The target was a luciferase domain-containing protein from Pseudomonadota: MNHLKNVLTDKLETMFGVQNLPSPVAGGSSLFFNGIEFAHFHNDFELDLKLTRKIISQQQLTHPTDSIFHPKRSANSQWIELRYENLEDVDKVVELVKLAIRQLPGSPPRTRK

The starting design was a 77-residue minibinder: MTREELDNEIDDRMQRIEWRAVEGQDPRPTVREVVRVFREFREEYGAEEALASLLDFSQGATPDVRRDALNEIARLQ

Here is the predicted structure of the unmutated complex.
Amino acid sequence: MNHLKNVLTDKLETMFGVQNLPSPVAGGSSLFFNGIEFAHFHNDFELDLKLTRKIISQQQLTHPTDSIFHPKRSANSQWIELRYENLEDVDKVVELVKLAIRQLPGSPPRTRK
Amino acid sequence: MTREELDNEIDDRMQRIEWRAVEGQDPRPTVREVVRVFREFREEYGAEEALASLLDFSQGATPDVRRDALNEIARLQ
Repeated sequence: MNHLKNVLTDKLETMFGVQNLPSPVAGGSSLFFNGIEFAHFHNDFELDLKLTRKIISQQQLTHPTDSIFHPKRSANSQWIELRYENLEDVDKVVELVKLAIRQLPGSPPRTRK
Repeated sequence: MTREELDNEIDDRMQRIEWRAVEGQDPRPTVREVVRVFREFREEYGAEEALASLLDFSQGATPDVRRDALNEIARLQ
């Protein structure tokens, strides 16, 4: 289980402008893109990600009803809790983080094929 | 600033407060933070819209923090 967070954070830190740093506002760690906080780890098993309401809907993501840290979250929130229990989940989370970064100021242009 | 942009800002501010609230022991500093968010966004929205947005995006605050913050906000009215 804890190795999955390490695999995830290793992949994320290869991305341009991304850092995983201790949270400035709470425990755990946060992801920053060029100094902008956009995600938070409370523990090794879940990530809170700012993704926009539109993308959350398009990706058919739902907030887990058994969330320990966020038992109630507005249905209109830009934030979603993502869990990863295997390497396929890690890859899906990586792709969602790429979408999140595209919504942030200073994201790189779309890559050439 | 559009209403959607102001709602997004309240959502972001409340999310960070929620991270701290779920890890904090004393709710009083967190109550003050929620009240401060209301005051800041009251100037941008007016009281009615700021309260409606705050009620929506503060659902994740602990019940004690949310109750105490709403009581303090009611005293400001």

All structures and binding outcomes described here were predicted by computation, and none was measured in an assay.

The first variant put leucine in place of Asp11, methionine in place of Gln15, tyrosine in place of Trp19 and leucine in place of Glu23, all on binder helix 1, and was predicted to impair binding severely. The original residues had hydrogen-bonded to target side chains including His42, Asp48, Arg73 and Ser77. No reliable binding arrangement emerged, so the damage could not be traced to any one substitution.

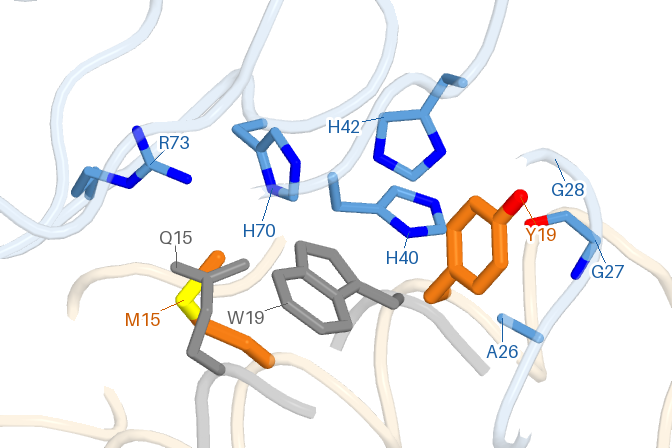
Tyrosine in place of Trp19 and methionine in place of Gln15, overlaid on the earlier pose, with old side chains gray, new ones orange and target residues, including His40, His42 and Arg73, blue. Here and below, any dashes link polar atoms that lie close in one sampled model; a bond that most other predictions lack is treated as absent in the text.

Next came tryptophan in place of both Gln15 and Arg20. Relative to the running best, still the starting design, predicted affinity fell sharply. Gln15 had hydrogen-bonded to target Arg73, and Arg20 to the backbone of target Val25. The binder could not be placed with confidence, perhaps because the bulky rings did not fit together.

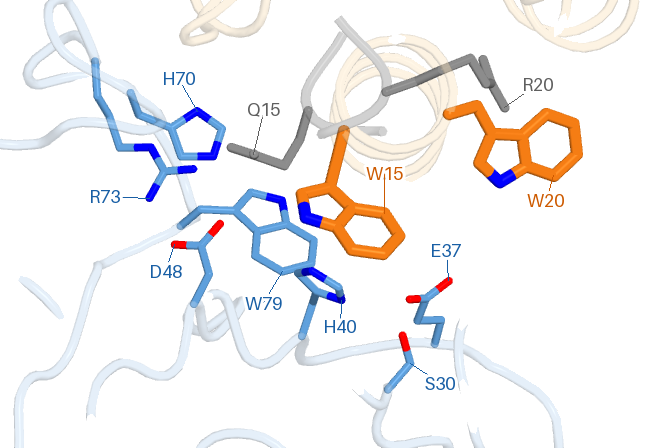
Tryptophan in place of Gln15 and Arg20, with target His40, Arg73 and Trp79.

Binding was assessed for glutamine in place of Glu18 on helix 1, glutamate in place of Asp56 on helix 3 and, in loops, glutamate in place of Gln25 and leucine in place of Ala61; this variant was predicted to bind more strongly and became the running best. Gln18 traded a hydrogen bond to target His70 for one to the target's Phe69 backbone. The longer Glu56 kept hydrogen bonds to target Ser74 and Asn76 and added packing against that serine. Neither loop residue made lasting contact.

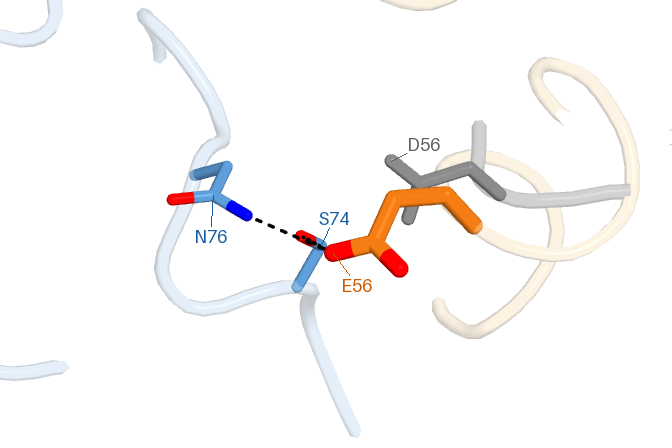
Glutamate in place of Asp56, with target Ser74 and Asn76.

Serine in place of Val22 was modeled with, on helix 3, asparagine in place of Glu56, leucine in place of Phe57 and aspartate in place of Gln59, and binding appeared greatly impaired. Val22 had rested against target Phe69, and Phe57 against the target loop at Ser74, Asn76 and Ser77. Smaller side chains may have weakened that packing, though no dependable pose was available to check.

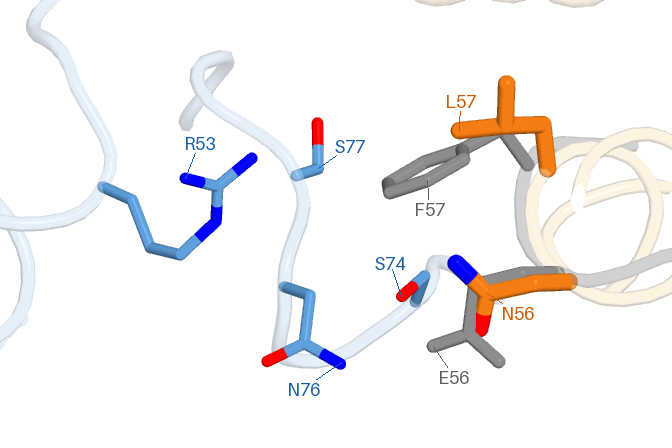
Leucine in place of Phe57 and asparagine in place of Glu56, overlaid on the earlier pose, with target Ser74 and Asn76.

With threonine in place of Asp11 and arginine in place of Gln59, computed affinity was far lower. Asp11 had hydrogen-bonded to target Ser77 and the Gln78 backbone, whereas binder Gln59 had only grazed the surface. Losing the aspartate therefore seemed the likelier cause, but the variant's placement was uncertain.

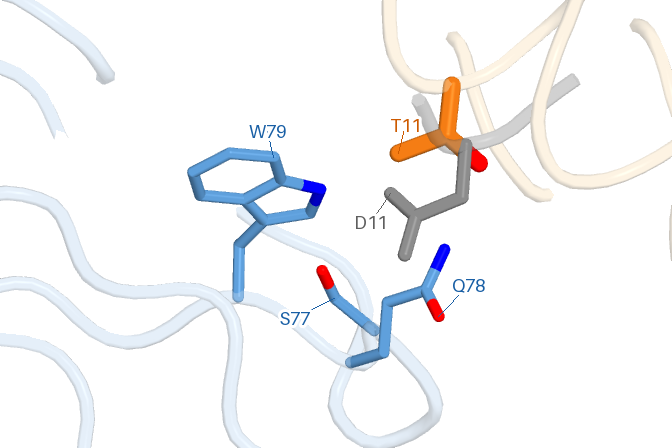
Threonine in place of Asp11, overlaid on the earlier pose, with target Ser77 and Gln78.

The variant with asparagine in place of Gln15 and tyrosine in place of Phe57 was predicted to bind more strongly, and both substitutions were carried forward. The shorter Asn15 kept its contacts with target His70, Arg73 and Trp79 and added a hydrogen bond to target Asp48. Tyr57 preserved ring packing against target Ser74 and Asn76 while gaining a hydrogen bond to target Arg53, presumably through its hydroxyl. Either could have helped.

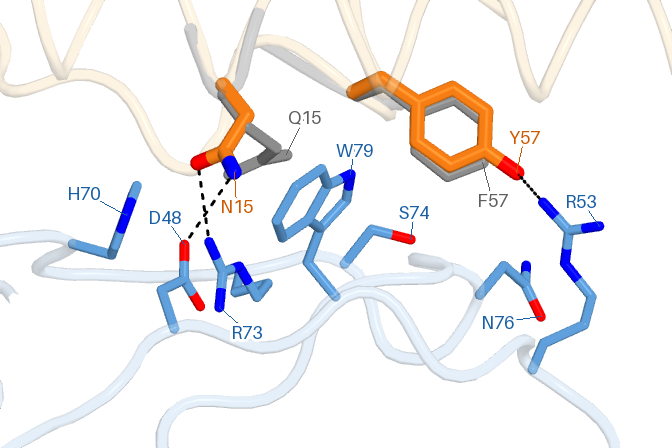
Asparagine in place of Gln15 and tyrosine in place of Phe57, with target Asp48, Arg53 and Arg73.

Modeled next were asparagine in place of Glu23, threonine in place of Glu56, serine in place of Gln59 and proline in place of loop residue Thr62, which appeared to impair binding. Position 23 lost its hydrogen bond to target His40, and position 56 its bond to target Asn76. Positions 59 and 62 gave up packing against target Lys72 and Pro71, suggesting a generally looser fit.

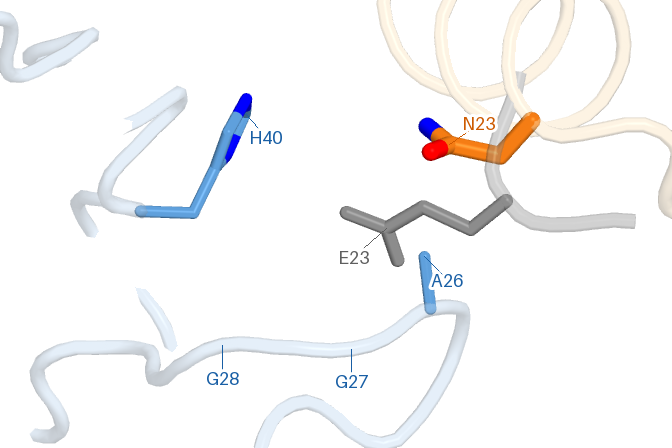
Asparagine in place of Glu23, with target Ala26 and His40.

Another variant carried valine in place of Arg20, arginine in place of Glu23, tyrosine in place of Glu56 and glutamate in place of Tyr57. Predicted affinity was about unchanged, and the running best stood. Val20 met target Val25, Arg23 hydrogen-bonded to the target backbone at Phe41 and His42, and Glu57 formed a salt bridge with target Arg53. These gains may have been offset by lost packing at positions 56 and 57 and by binder Glu4 losing its own bridge to that arginine.

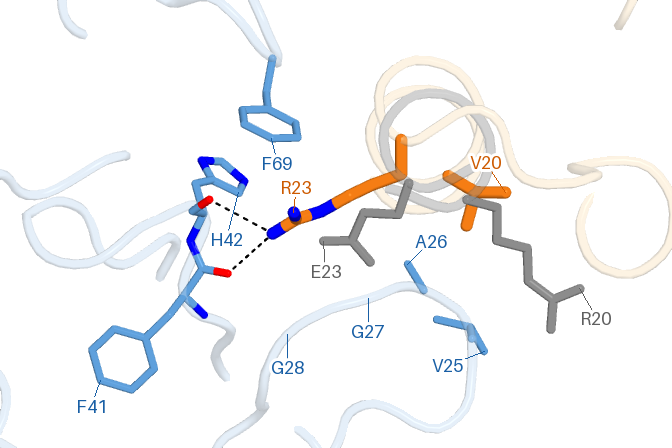
Arginine in place of Glu23 and valine in place of Arg20, with target Val25, Phe41 and His42.

Binding was assessed for tyrosine in place of Trp19, lysine in place of Arg20 and glutamate in place of Arg39 on helix 2; it was predicted to be stronger, making this the running best. Trp19 had lain against target Glu37, His40 and Trp79. The smaller tyrosine kept the histidine, reached target Ser23, Val25, Ala26 and Phe69, and hydrogen-bonded to target Ser30, plausibly suiting those loops better. Lys20 also met target Val25, while Glu39 made no persistent contact.

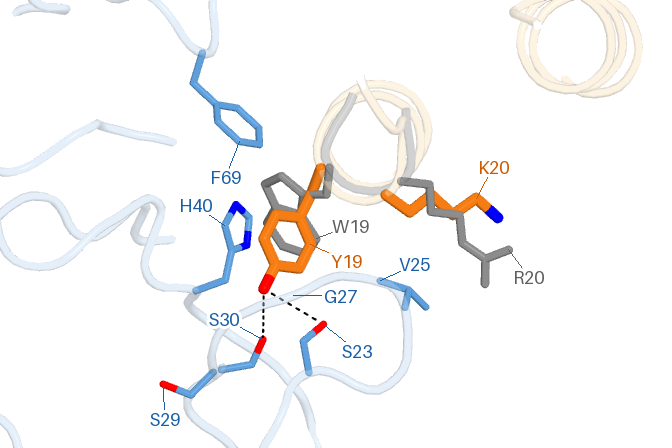
Tyrosine in place of Trp19 and lysine in place of Arg20, with target Val25, Ser30 and Phe69.

When proline in place of Asp11, aspartate in place of Asn15, lysine in place of Tyr57 and tyrosine in place of Gln59 were modeled, binding appeared severely impaired. The binder shifted, and positions 11 and 57 let go of the target's Ser74 to Gln78 loop, although Asp15 formed a salt bridge with target Arg73. Proline may also have distorted helix 1.

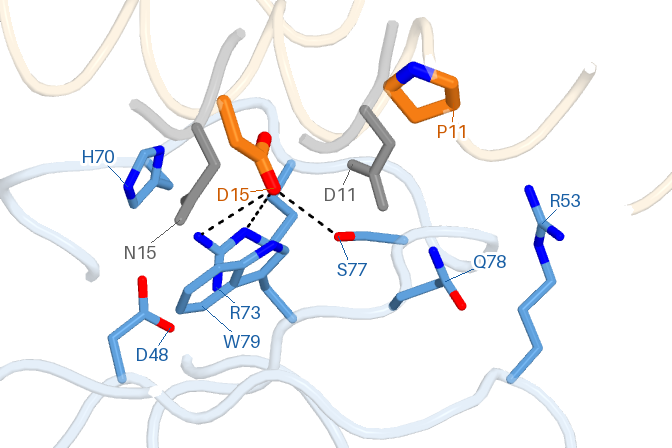
Aspartate in place of Asn15 and proline in place of Asp11, with target Arg73, Ser77 and Gln78.

Phenylalanine in place of Asn15 came with arginine in place of Lys20, leucine in place of Val37 on helix 2 and lysine in place of Gln59. Expected affinity dropped steeply. Phe15 gave up hydrogen bonds to target His70 and Arg73 and sat against target Asp48, probably a poor neighbor for a nonpolar ring. Arg20 left target Val25, Lys59 leaned on target Lys72, and Leu37 stayed outside the interface.

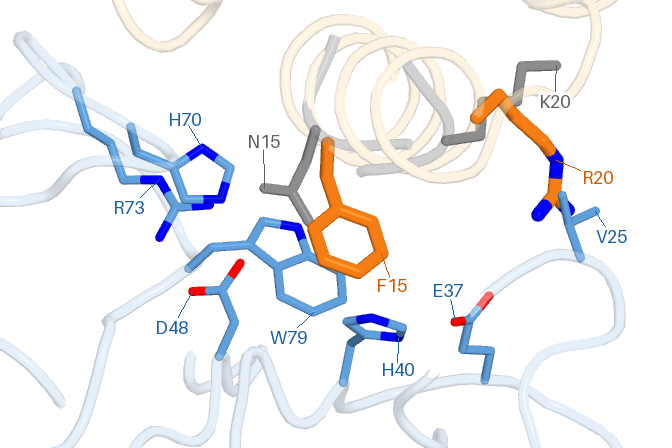
Phenylalanine in place of Asn15 and arginine in place of Lys20, with target Val25, Asp48 and Trp79.

The variant with glutamate in place of both Asn8 and Asn15, arginine in place of Tyr19 and alanine in place of Gln59 was predicted to bind less strongly. Glu8, early in helix 1, lost a hydrogen bond to target Arg53, and Glu15 approached target Asp48, where like charges probably repelled. Arg19 gained a salt bridge with target Glu37 but no longer covered target Ala26 or Phe69.

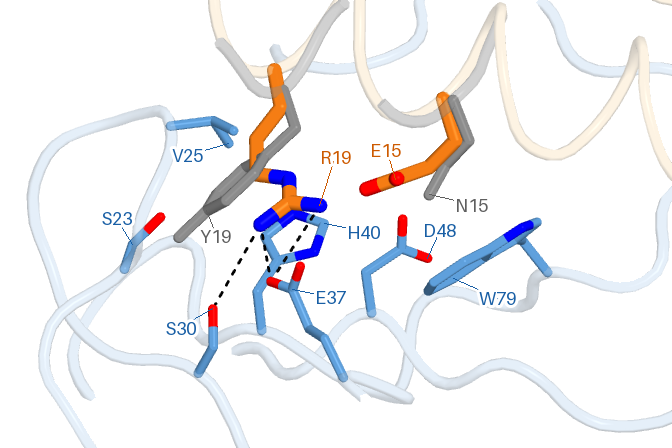
Arginine in place of Tyr19 and glutamate in place of Asn15, with target Glu37, His40 and Asp48.

Modeling isoleucine in place of Asp7, phenylalanine in place of Pro27, glutamate in place of Pro29 and alanine in place of Ser58 suggested enhanced binding, and all were kept. Their own contacts did not explain the gain: position 7 on helix 1 still only brushed target Arg53, and the others, in a loop and helices 2 and 3, made no lasting contact. Elsewhere, binder Asn15 exchanged its hydrogen bond to target His70 for one to target Ser77, so the effect may have been indirect.

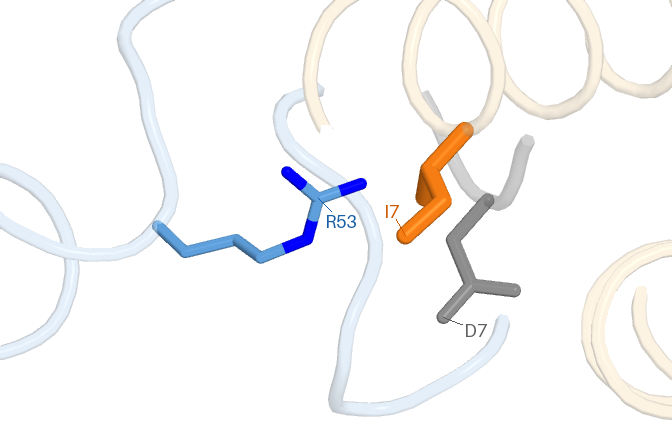
Isoleucine in place of Asp7, with target Arg53.

Glutamate in place of both Asn8 and Asn15 and arginine in place of Tyr19 returned, now with lysine in place of Tyr57. Predicted affinity was far below the running best, and no trustworthy pose emerged. Asn8 and Tyr57 had both hydrogen-bonded to target Arg53, whose positive charge may have repelled the lysine.

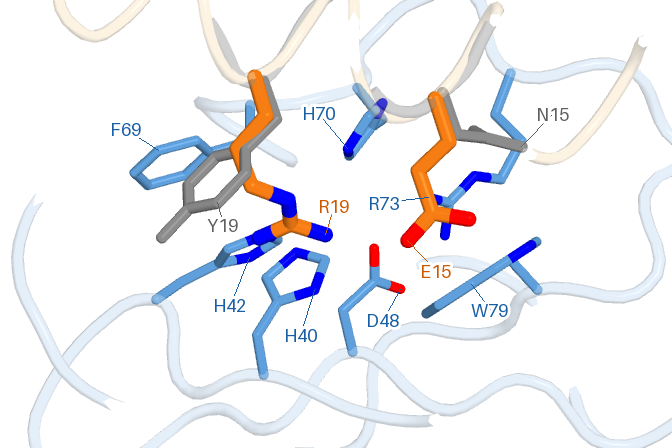
Arginine in place of Tyr19 and glutamate in place of Asn15, overlaid on the earlier pose, with target His40 and Asp48.

Binding was assessed for alanine in place of both Asn8 and Asn15, tyrosine in place of Val22 and leucine in place of Glu23; it was predicted to be much weaker. The alanines could not keep side-chain hydrogen bonds to target Arg53, Arg73 and Ser77, and Leu23 scarcely reached the target. Tyr22 added packing against target Ile68, apparently too little to compensate.

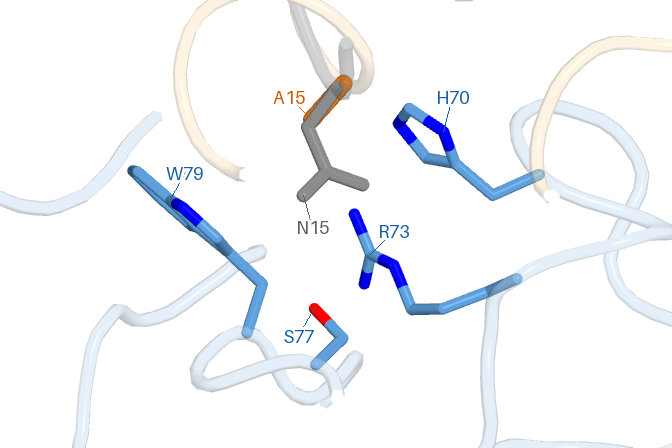
Alanine in place of Asn15, with target His70, Arg73 and Ser77.

Tryptophan in place of Tyr19, aspartate in place of Tyr57 and glutamate in place of Gln59 were modeled together and appeared to impair binding greatly. Trp19 made extensive contact, and Glu59 formed a salt bridge with target Lys72. Asp57, however, lost the tyrosine's hold on target Arg53 and Asn76 and only skimmed target Ser74. That loss seemed the likeliest cause, with aspartate perhaps too short to reach the arginine as glutamate had.

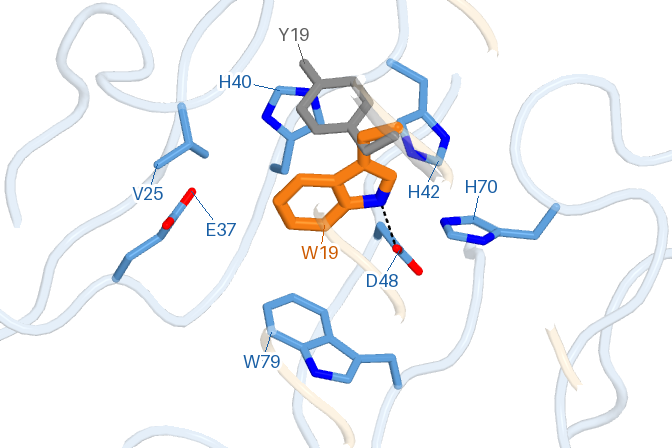
Tryptophan in place of Tyr19, with target His40, Asp48 and His70.

With isoleucine in place of Gln18 and tyrosine in place of Glu23, computed affinity was lowered. Ile18 still lay against target His70, but its nonpolar side chain could not hydrogen-bond to the target's Phe69 backbone. This may have outweighed the packing that Tyr23 added against target Gly27.

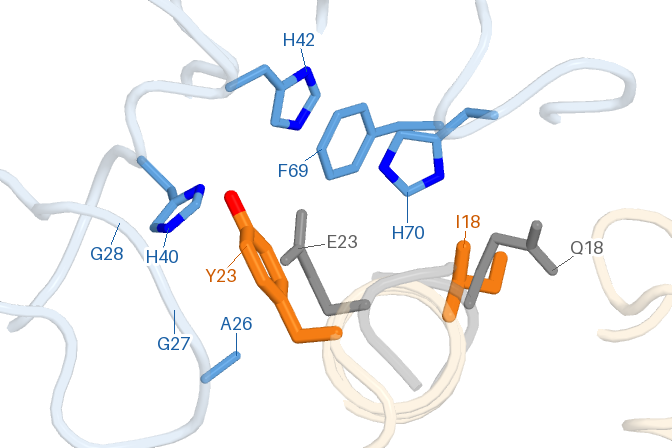
Tyrosine in place of Glu23 and isoleucine in place of Gln18, with target Gly27, Phe69 and His70.

The variant with asparagine in place of Asp12, glutamine in place of Asn15 and leucine in place of Gln18, all on helix 1, was predicted to bind far less strongly. Asp12 had formed a salt bridge with target Lys50, which a neutral amide could not reproduce, and leucine removed the polar group at position 18. Both were plausible causes, but the binder had no reliable placement from which to judge.

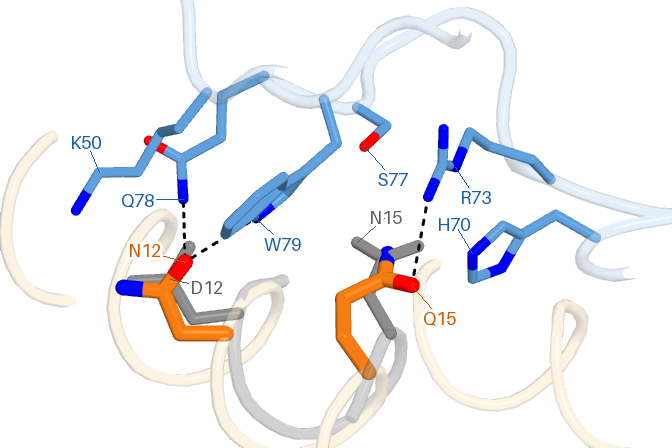
Glutamine in place of Asn15 and asparagine in place of Asp12, with target Lys50, Gln78 and Trp79.

Lysine in place of Tyr19 and histidine in place of Lys20 appeared, when modeled, to leave binding about the same, and were not kept. The binder shifted, and His20 lost touch with target Val25. Lys19 lay along target His40 and His42, hydrogen-bonded to target Ser30 and formed a salt bridge with target Glu37, possibly making up for the missing ring.

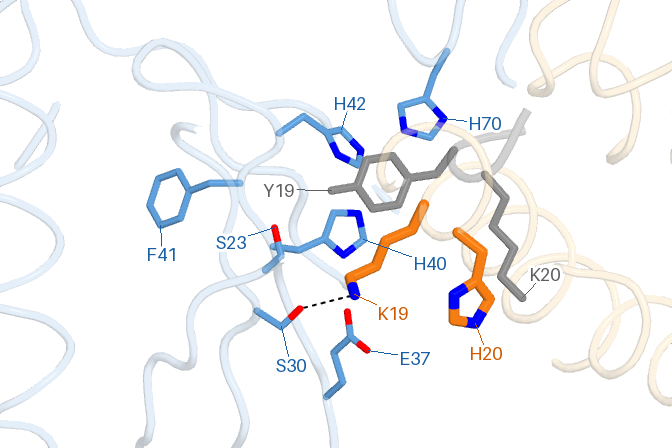
Lysine in place of Tyr19 and histidine in place of Lys20, with target Ser30, Glu37 and His40.

The best design overall, predicted to bind far better than the start, was the variant that introduced Ile7, Phe27, Glu29 and Ala58: MTREELINEIDDRMNRIQYKAVEGEDFRETVREVVRVFEEFREEYGAEEALASLLEYAQGLTPDVRRDALNEIARLQ

It also inherited Asn15, Gln18, Tyr19, Lys20, Glu25, Glu39, Glu56, Tyr57 and Leu61, and its interface was modeled with confidence.

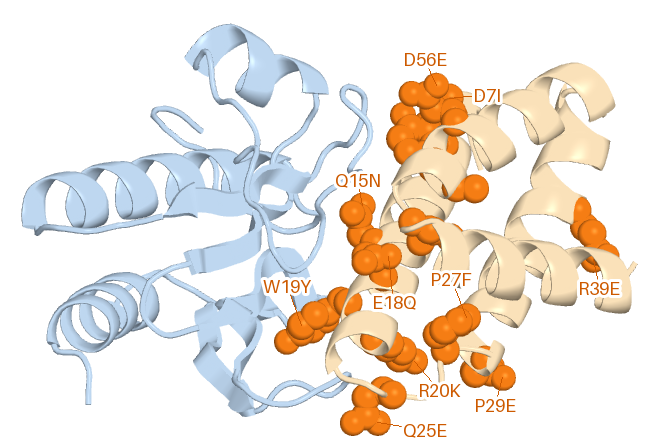
The whole final complex, with the target pale blue, the binder pale orange and side chains that differ from the start as orange spheres.

Because substitutions always came in groups, preferences at single positions remained inferences. On helix 1, the predictions favored a polar network: Asn8, Asp11 and Asp12 facing target Lys50, Arg53 and the stretch from Ser77 to Trp79, a small neutral amide at position 15 near target Arg73, and glutamine at position 18 for the target's Phe69 backbone. Further along, they favored Tyr19, Lys20, Val22 and Glu23 packing over target Val25, Ala26 and Phe69, though lysine was tolerated at position 19. On helix 3, they favored Glu56 for hydrogen bonds to target Ser74 and Asn76, and Tyr57 to cover that loop while reaching target Arg53.

The predictions disfavored variants that removed Asp11 or Asp12, made position 15 nonpolar, bulky or acidic, or made position 18 aliphatic. Variants with leucine, lysine or aspartate at position 57 also fared poorly. A new salt bridge or extra packing was generally not enough to improve predicted binding when established hydrogen bonds at these positions were given up.